User: The site on this cytochrome c domain-containing protein, from an FCB group bacterium, mixes greasy side chains with arginines and exposed backbone. How can a nanobody cover the nonpolar parts while satisfying the polar ones?

The target: MFVNLARNWFVVCLVALTTCGCTASPGRKVYIESGCARCHGGGLSGTQMGPPLKDLQQNWGKDQLLKFLKSPNGYKKQNERLQRIAARFRVPMPAFSMDDTSRGRLADYLLEQSK

The starting nanobody: EVQLVESGGGLVQAGGSLRLSCVASGIGANLDFAAWYRQPPGNERDWVATIFTSITSYADSVKGRFTVSRDNAKNTLYLQMNSLEPEDTATYYCWDYDTQIWGQGTLVTVSS

Here is the predicted structure of the unmutated complex.
């Protein structure tokens, strides 16, 4: 038993991650699989294509964030702060196809992880 | 040198269809995360559609009429445009998110 665990440290680390609740949250899965990290970074630190996602709860309630995620350009047109942020980047944020359940999981993740 | 070359634009009657192509060449331009944008005459460039691996997303104004797809073997991004309206008149641009390169654009004119 111990020999198998020691010989397969890569496998043991993966199993330990999954068994210790180290599996990505449902919201993090949406974040990665929808492509958000390509612009906002895997650690929410931003890239040259999208701003960092820090302290989102200072400007976002969940309902407002859900509306933004559903229609980023439509929401931005009514929000001067978002227009100023967007002007720093070469392209507007696209909308991403997802159902309401996935969008809710993403929003929860963003509000919690950005802290 | 990374290049994106759009083609397939032209003059088309309202209600008609066009298929745009964007061929990528050069290291790093694989179009697995790419988009179509369009610039109507006298206006700013607007987002049209995005593909990320197999996930597609569309602007509300084109949902149900436009389809983005990718051919990995040809390193080519497509935009199938159906039920075209005069409001679809624009120069259409391909954008690769990873290389941050625009193509030169292809003009689509939809006549009434």
């Amino acid at each position: 038993m111990f020999v198998n665990l020691a010989r397969n440290w890569f496998v043991v680390c993966l199993v330990a991650l999954t068994t210790c609740g180290c599996t990505a949250s449902p919201g993090r899965k949406v974040y990665i699989e929808s492509g958000c990290a390509r612009c906002h970074g895997g650690g929410l630190s931003g890239t040259q294509m999208g701003p960092p996602l820090k302290d989102l709860q200072q400007n976002w309630g969940k309902d407002q964030l859900l509306k933004f995620l559903k229609s980023p350009n439509g929401y931005k047109k009514q929000n001067e702060r978002l227009q100023r942020i967007a002007a720093r980047f070469r392209v507007p944020m696209p909308a991403f196809s997802m159902d309401d359940t996935s969008r809710g999981r993403l929003a929860d993740y963003l509000l919690e992880q950005s802290k | 040198e990374v290049q994106l070359v759009e083609s397939g634009g032209g003059l088309v009657q309202a209600g008609g269809s066009l298929r745009l192509s964007c061929v990528a060449s050069g290291i790093g331009a694989n179009l697995d995360f790419a988009a179509w944008y369009r610039q109507p005459p006298g206006n700013e460039r607007d987002w049209v559609a995005t593909i990320f691996t197999s996930i597609t997303s569309y602007a509300d104004s084109v949902k149900g009429r436009f389809t983005v797809s990718r051919d990995n073997a040809k390193n080519t991004l497509y935009l199938q445009m159906n039920s075209l309206e005069p409001e679809d008149t624009a120069t259409y641009y391909c954008w690769d998110y990873d290389t941050q390169i625009w193509g030169q654009g292809t003009l689509v004119t939809v006549s009434s």

Advisor: Initially, the binder's Tyr37, Trp47, Trp95 and Trp102 cover the target loop from Arg90 to Ala95. Its Phe33 and Phe52 lie against target Arg38, which also forms a salt bridge with binder Asp98. Numbering is sequential along each chain, with no antibody scheme. Structures and outcomes all come from a model's assessment of the interface, without lab measurement.

User: What do Phe52Tyr, Ile55Leu and Ser57Gly do in CDR2?

Advisor: Predicted binding is stronger, making this mutant the running best. Tyr52 keeps the old ring's contacts with target Ser34, Gly35 and Arg38 and adds Phe96. Leu55 rests on target Ser34 and Phe96, where isoleucine only grazed Glu33. Gly57 gives up serine's hydrogen bonds to the backbone of target Ala95 and Ser97, but binder Thr56 now bonds to Ser97, backbone to backbone. Binder Thr50 gains contacts, while Phe33 and Tyr97 lose some. Glycine may let the backbones approach, though no change can be credited alone.

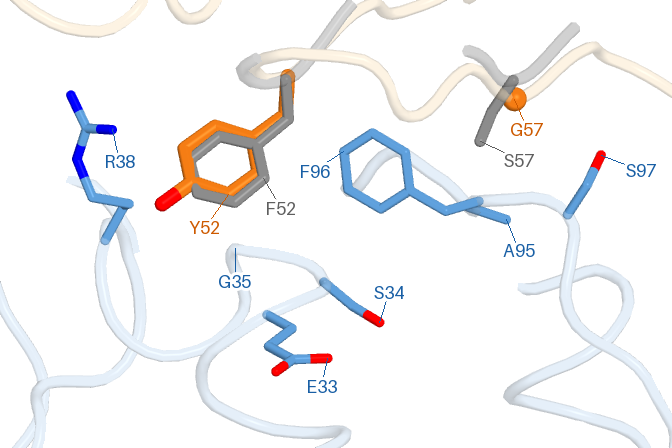
Phe52Tyr and Ser57Gly near target Ser34, Arg38, Phe96 and Ser97, with old side chains gray, new ones orange and target residues blue. The close-ups each come from a single predicted structure, whose polar contacts are dashed; the discussion ignores those that don't recur across predictions.

User: And adding Thr50Ser and Tyr58Ala?

Advisor: This mutant ranks higher, and both changes carry forward. Ser50 keeps threonine's contact with target Phe96 but leaves Pro94. Position 58 only brushes target Ala95, before and after, and binder Tyr97 regains target Met49. Smaller side chains may let CDR2 settle more comfortably.

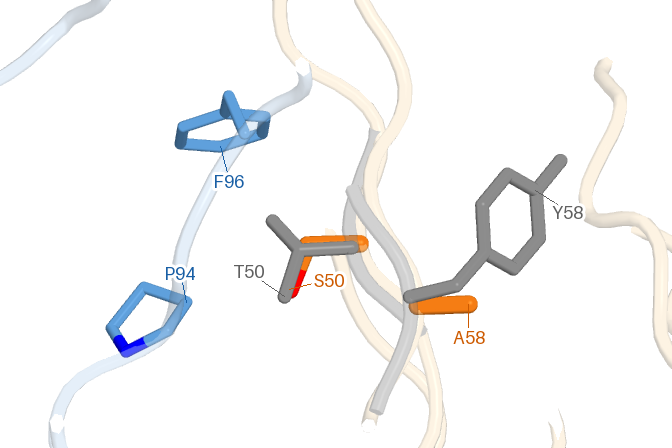
Thr50Ser and Tyr58Ala with target Pro94 and Phe96.

User: What about Gly57Arg with Asp98Val?

Advisor: It is far less likely to bind, by the model, which finds no reliable arrangement for the complex. Gly57 lay close to target Ala95, Phe96 and Ser97, where arginine may not fit. Valine in CDR3 cannot replace the salt bridge to target Arg38. Either could be responsible.

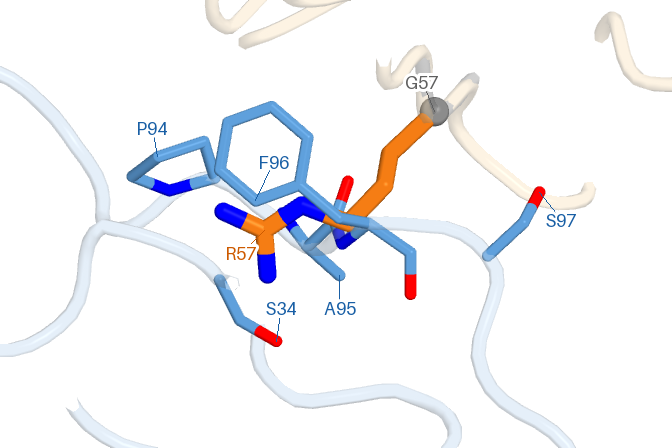
Gly57Arg laid onto the earlier design's pose, beside target Ala95, Phe96 and Ser97.

User: How do Tyr52Trp and Thr56Leu fare?

Advisor: Predicted affinity is much lower, and the binder's placement becomes uncertain. Tryptophan's double ring may be too wide for tyrosine's spot between target Ser34, Arg38 and Phe96. Thr56 bonded to target Ser97 through backbone atoms, which leucine also has, so the ring is the likelier suspect.

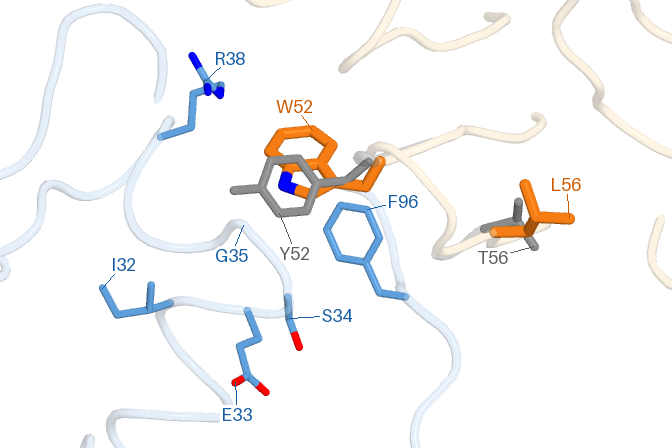
Tyr52Trp and Thr56Leu with target Ser34, Gly35, Arg38 and Phe96.

User: Suppose Ser50Met is paired with Trp95Asp.

Advisor: That makes a much poorer predicted binder, with no dependable pose. Methionine needs more room than serine took beside target Phe96. Meanwhile, the broad ring that covered target Arg90 and Val91 becomes a small charged group, probably a poor partner for valine.

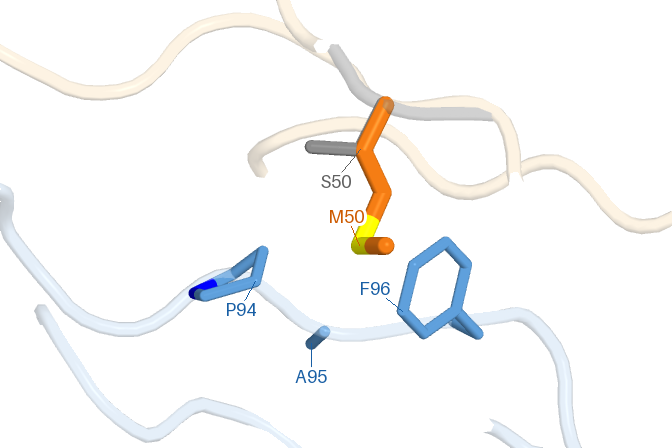
Ser50Met laid onto the earlier design's pose, near target Pro94, Ala95 and Phe96.

User: What happens with Phe33Ala and Tyr52His?

Advisor: The mutant ranks lower. His52 retains tyrosine's contacts and adds hydrogen bonds to target Arg38 and the Glu33 backbone, while binder Asp32 gains a salt bridge to Arg38. However, Ala33 in CDR1 touches Arg38 without reaching target Phe96, and binder Tyr97 loses a contact with target Pro94. The new polar bonds apparently do not repay the lost nonpolar cover.

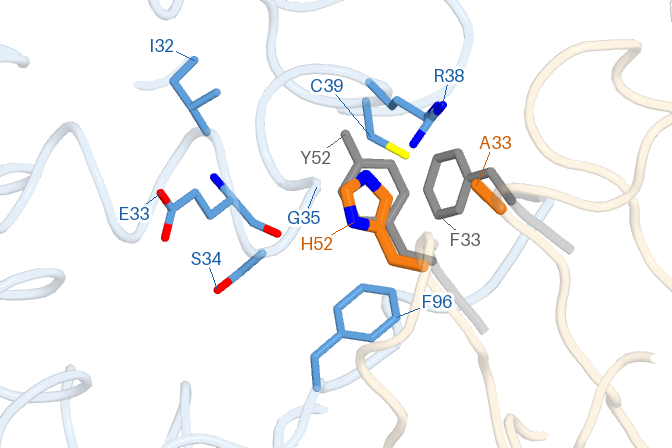
Tyr52His and Phe33Ala around target Glu33, Arg38 and Phe96.

User: And Ile51Phe, Thr56Lys and Gly57Gln together?

Advisor: Predicted binding is far weaker, and the model cannot place the binder with confidence. Ile51 only skimmed target Phe96, while Thr56 and Gly57 ran alongside target Ser97. All three side chains grow, which could disturb that close backbone approach, but their effects cannot be separated.

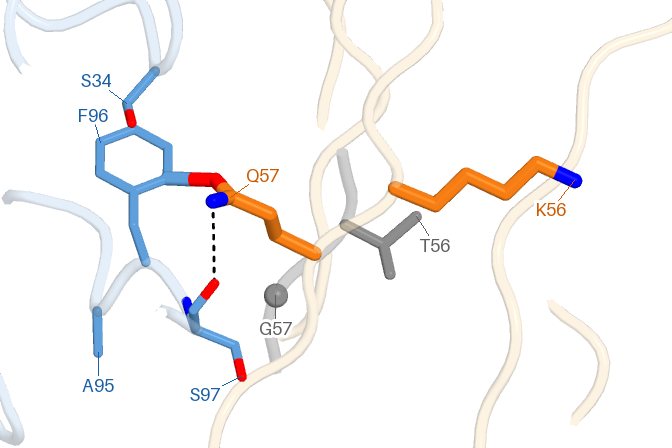
Gly57Gln and Thr56Lys near target Ala95, Phe96 and Ser97.

User: What does the model make of Tyr52Ile with Leu55Phe?

Advisor: It ranks this mutant far lower. Ile52 makes only glancing contact with target Ser34, Gly35 and Arg38, and misses Phe96. Phe55 touches target Ser34, as leucine did. Binder Asp60 loses its hydrogen bond to target Ser71, and binder Tyr97 leaves target Pro94. A short, branched side chain probably cannot supply the flat face that tyrosine offered.

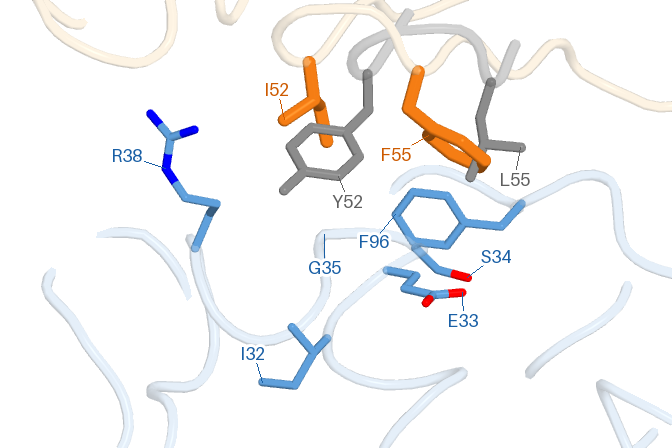
Tyr52Ile and Leu55Phe by target Ser34, Gly35, Arg38 and Phe96.

User: How about Gly57Asp and Gln100Ala?

Advisor: Binding becomes much less likely, by the model, and no trustworthy pose emerges. Aspartate puts bulk and charge where glycine lay against target Ala95 to Ser97. Ala100 in CDR3 lacks the length with which glutamine reached target Met49, although its backbone could in principle still bond to target Arg90.

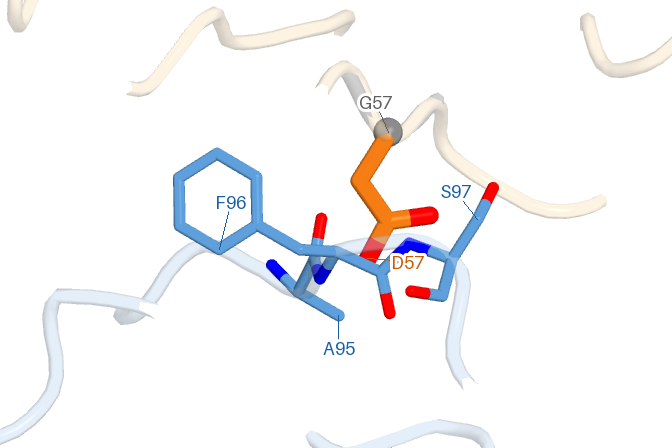
Gly57Asp laid onto the earlier design's pose, next to target Ala95, Phe96 and Ser97.

User: What comes of Ser50Val, Ile51Arg and Tyr52Phe?

Advisor: Predicted affinity drops sharply. Val50 adds target Pro94 to serine's contact with Phe96, but Arg51 loses isoleucine's light touch on Phe96. Phe52 holds target Arg38 and Phe96 while leaving Ser34 and Gly35, and binder Tyr97 leaves target Pro94. Position 51 usually faces a nanobody's core, so a charge there might distort CDR2.

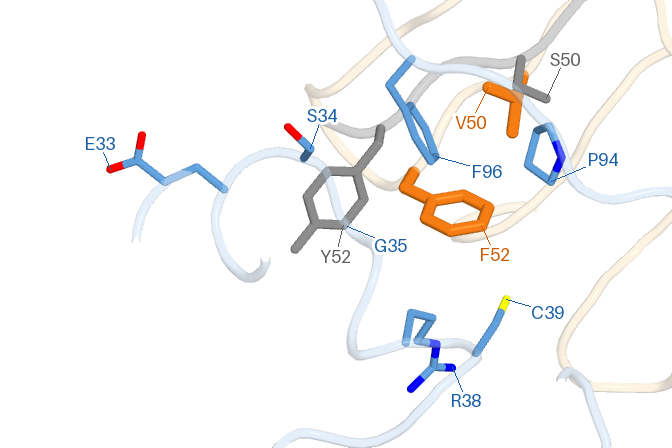
Tyr52Phe and Ser50Val with target Ser34, Arg38, Pro94 and Phe96.

User: And Thr53Arg with Ser54Lys?

Advisor: This is a better predicted binder and becomes the running best. Neither old residue had a lasting contact with the target, and Lys54 has none either. Arg53 comes near target Arg38, a like charge that should repel it. The contacts do not explain the gain.

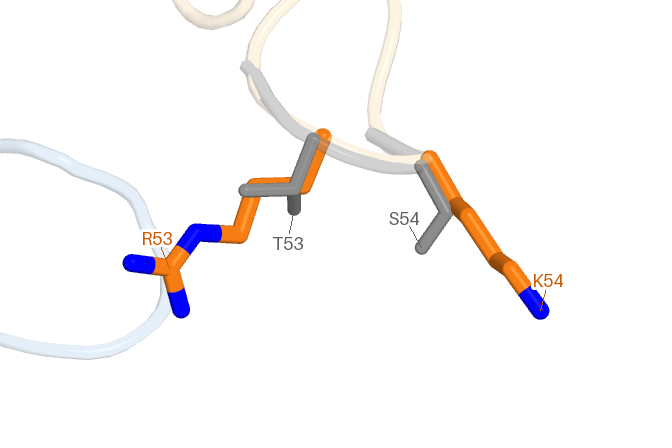
Thr53Arg and Ser54Lys, with no target residue close enough to be drawn.

User: What follows from Asp98Tyr and Thr99Arg?

Advisor: Predicted affinity is higher, so both changes join the running best. Tyr98 lies against target Arg38 in place of the salt bridge, showing that the model can do without that charge pair. An aromatic face can suit arginine's flat, charged end. Position 99 stays clear of the target before and after, but an indirect contribution remains possible.

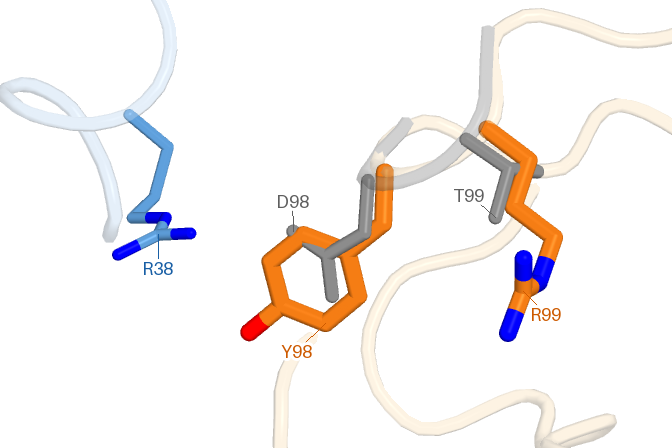
Asp98Tyr and Thr99Arg with target Arg38.

User: What about Leu55Phe alongside Tyr97Lys?

Advisor: The mutant ranks far lower and has no settled pose. Leu55 touched target Ser34 and Phe96, and binder Tyr97 covered target Met49. Phe55 still allowed a pose earlier, so suspicion leans toward lysine, which offers methionine a charge instead of a ring.

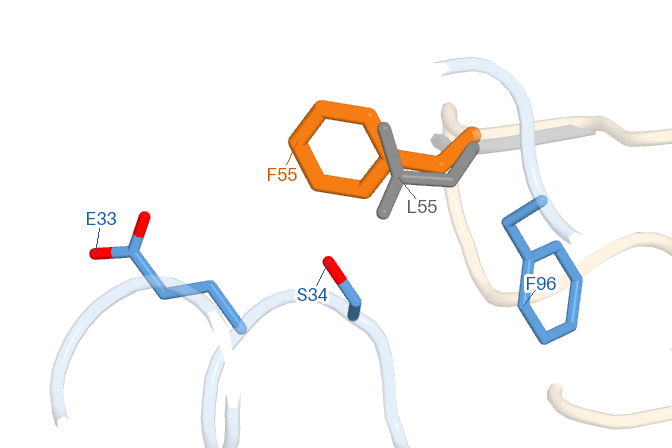
Leu55Phe laid onto the earlier design's pose, near target Glu33, Ser34 and Phe96.

User: How do Ser50Thr and Tyr52Phe compare?

Advisor: Predicted binding is much weaker. Thr50 adds target Pro94, and Phe52 keeps all of tyrosine's neighbours. Yet binder Phe33 loses target Phe96, and binder Thr56 loses part of its hydrogen bonding to target Ser97. Both replacements were in the starting design, so they can be accommodated, but here an added methyl and a missing hydroxyl may shift the fit.

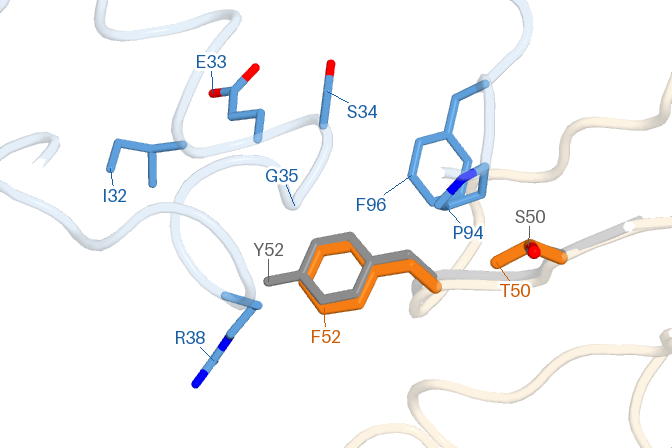
Tyr52Phe and Ser50Thr among target Ser34, Arg38, Pro94 and Phe96.

User: And Ser50Phe, Tyr52Trp and Tyr98Gln?

Advisor: By the model, this mutant is far less likely to bind, and its position on the target is unresolved. Two residues that touched target Phe96 become larger and may crowd it. Glutamine also removes the ring that lay against target Arg38.

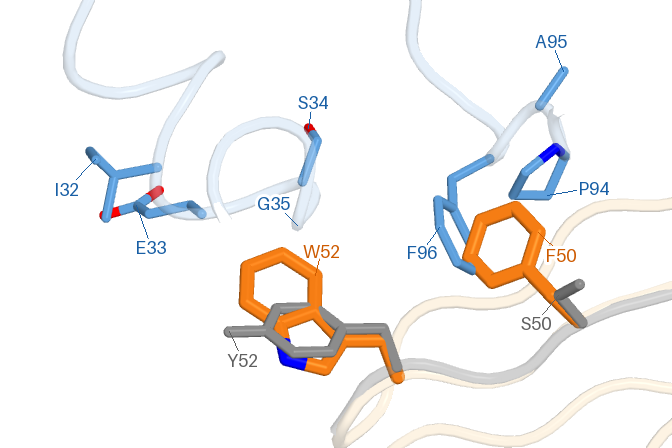
Tyr52Trp and Ser50Phe laid onto the earlier design's pose, near target Ser34, Pro94 and Phe96.

User: What do Leu55Ile and Thr56Leu give?

Advisor: They give a poorer predicted binder. Ile55 keeps target Phe96 but loses Ser34, perhaps because it branches closer to the backbone than leucine. Leu56 preserves the backbone hydrogen bonds to target Ser97, so those bonds do not require threonine, though leucine may carry some other cost.

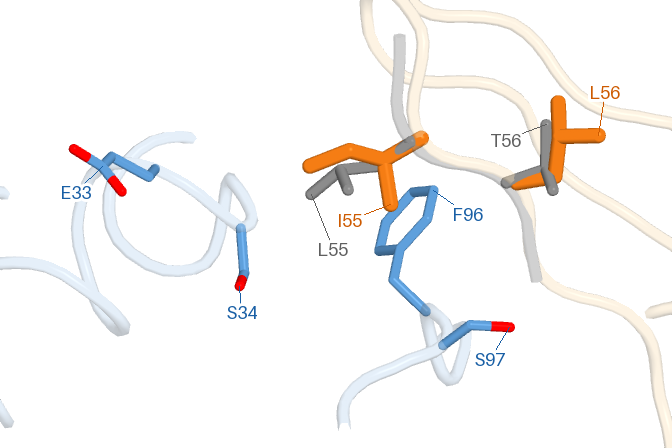
Leu55Ile and Thr56Leu with target Ser34, Phe96 and Ser97.

User: Which design comes out best overall, and what does this target want?

Advisor: The best carries Thr50Ser, Phe52Tyr, Thr53Arg, Ser54Lys, Ile55Leu, Ser57Gly, Tyr58Ala, Asp98Tyr and Thr99Arg. It ranks far higher than the start, with a confidently predicted interface.

Its sequence: EVQLVESGGGLVQAGGSLRLSCVASGIGANLDFAAWYRQPPGNERDWVASIYRKLTGAADSVKGRFTVSRDNAKNTLYLQMNSLEPEDTATYYCWDYYRQIWGQGTLVTVSS

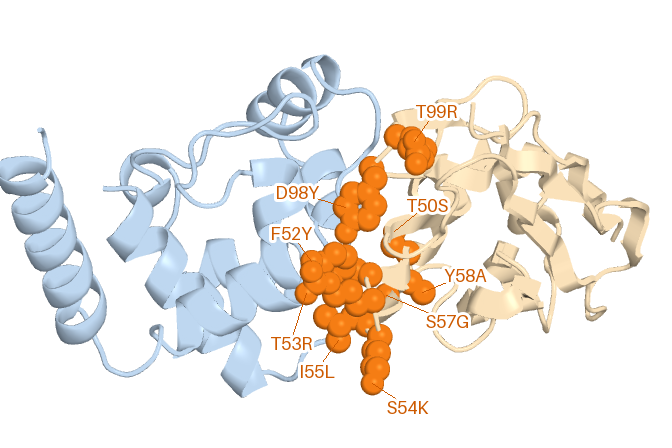
The whole final complex, with the target pale blue, the binder pale orange and side chains that differ from the start as orange spheres.

The predictions favor aromatic rings around target Arg38, supplied by binder Phe33, Tyr52 and Tyr98. Target Phe96 is enclosed by binder Phe33, Tyr52, Leu55 and a small Ser50. Glycine at binder position 57 accompanies backbone bonding between binder Thr56 and target Ser97.

The rest of the interface relies on retained residues. Binder Tyr37, Trp47, Trp95 and Trp102 cover the target loop from Arg90 to Ala95, binder Tyr97 and Gln100 meet target Met49, and binder Asp60 bonds to target Ser71. Basic residues at binder positions 53, 54 and 99 appear in the best design without a clear role.

The predictions argue against bulk at binder positions 50 and 57, replacing Tyr52 or Leu55, and exchanging the rings at 33, 95 or 97 for small or charged residues. Because the changes always came in groups, each of these preferences is an inference.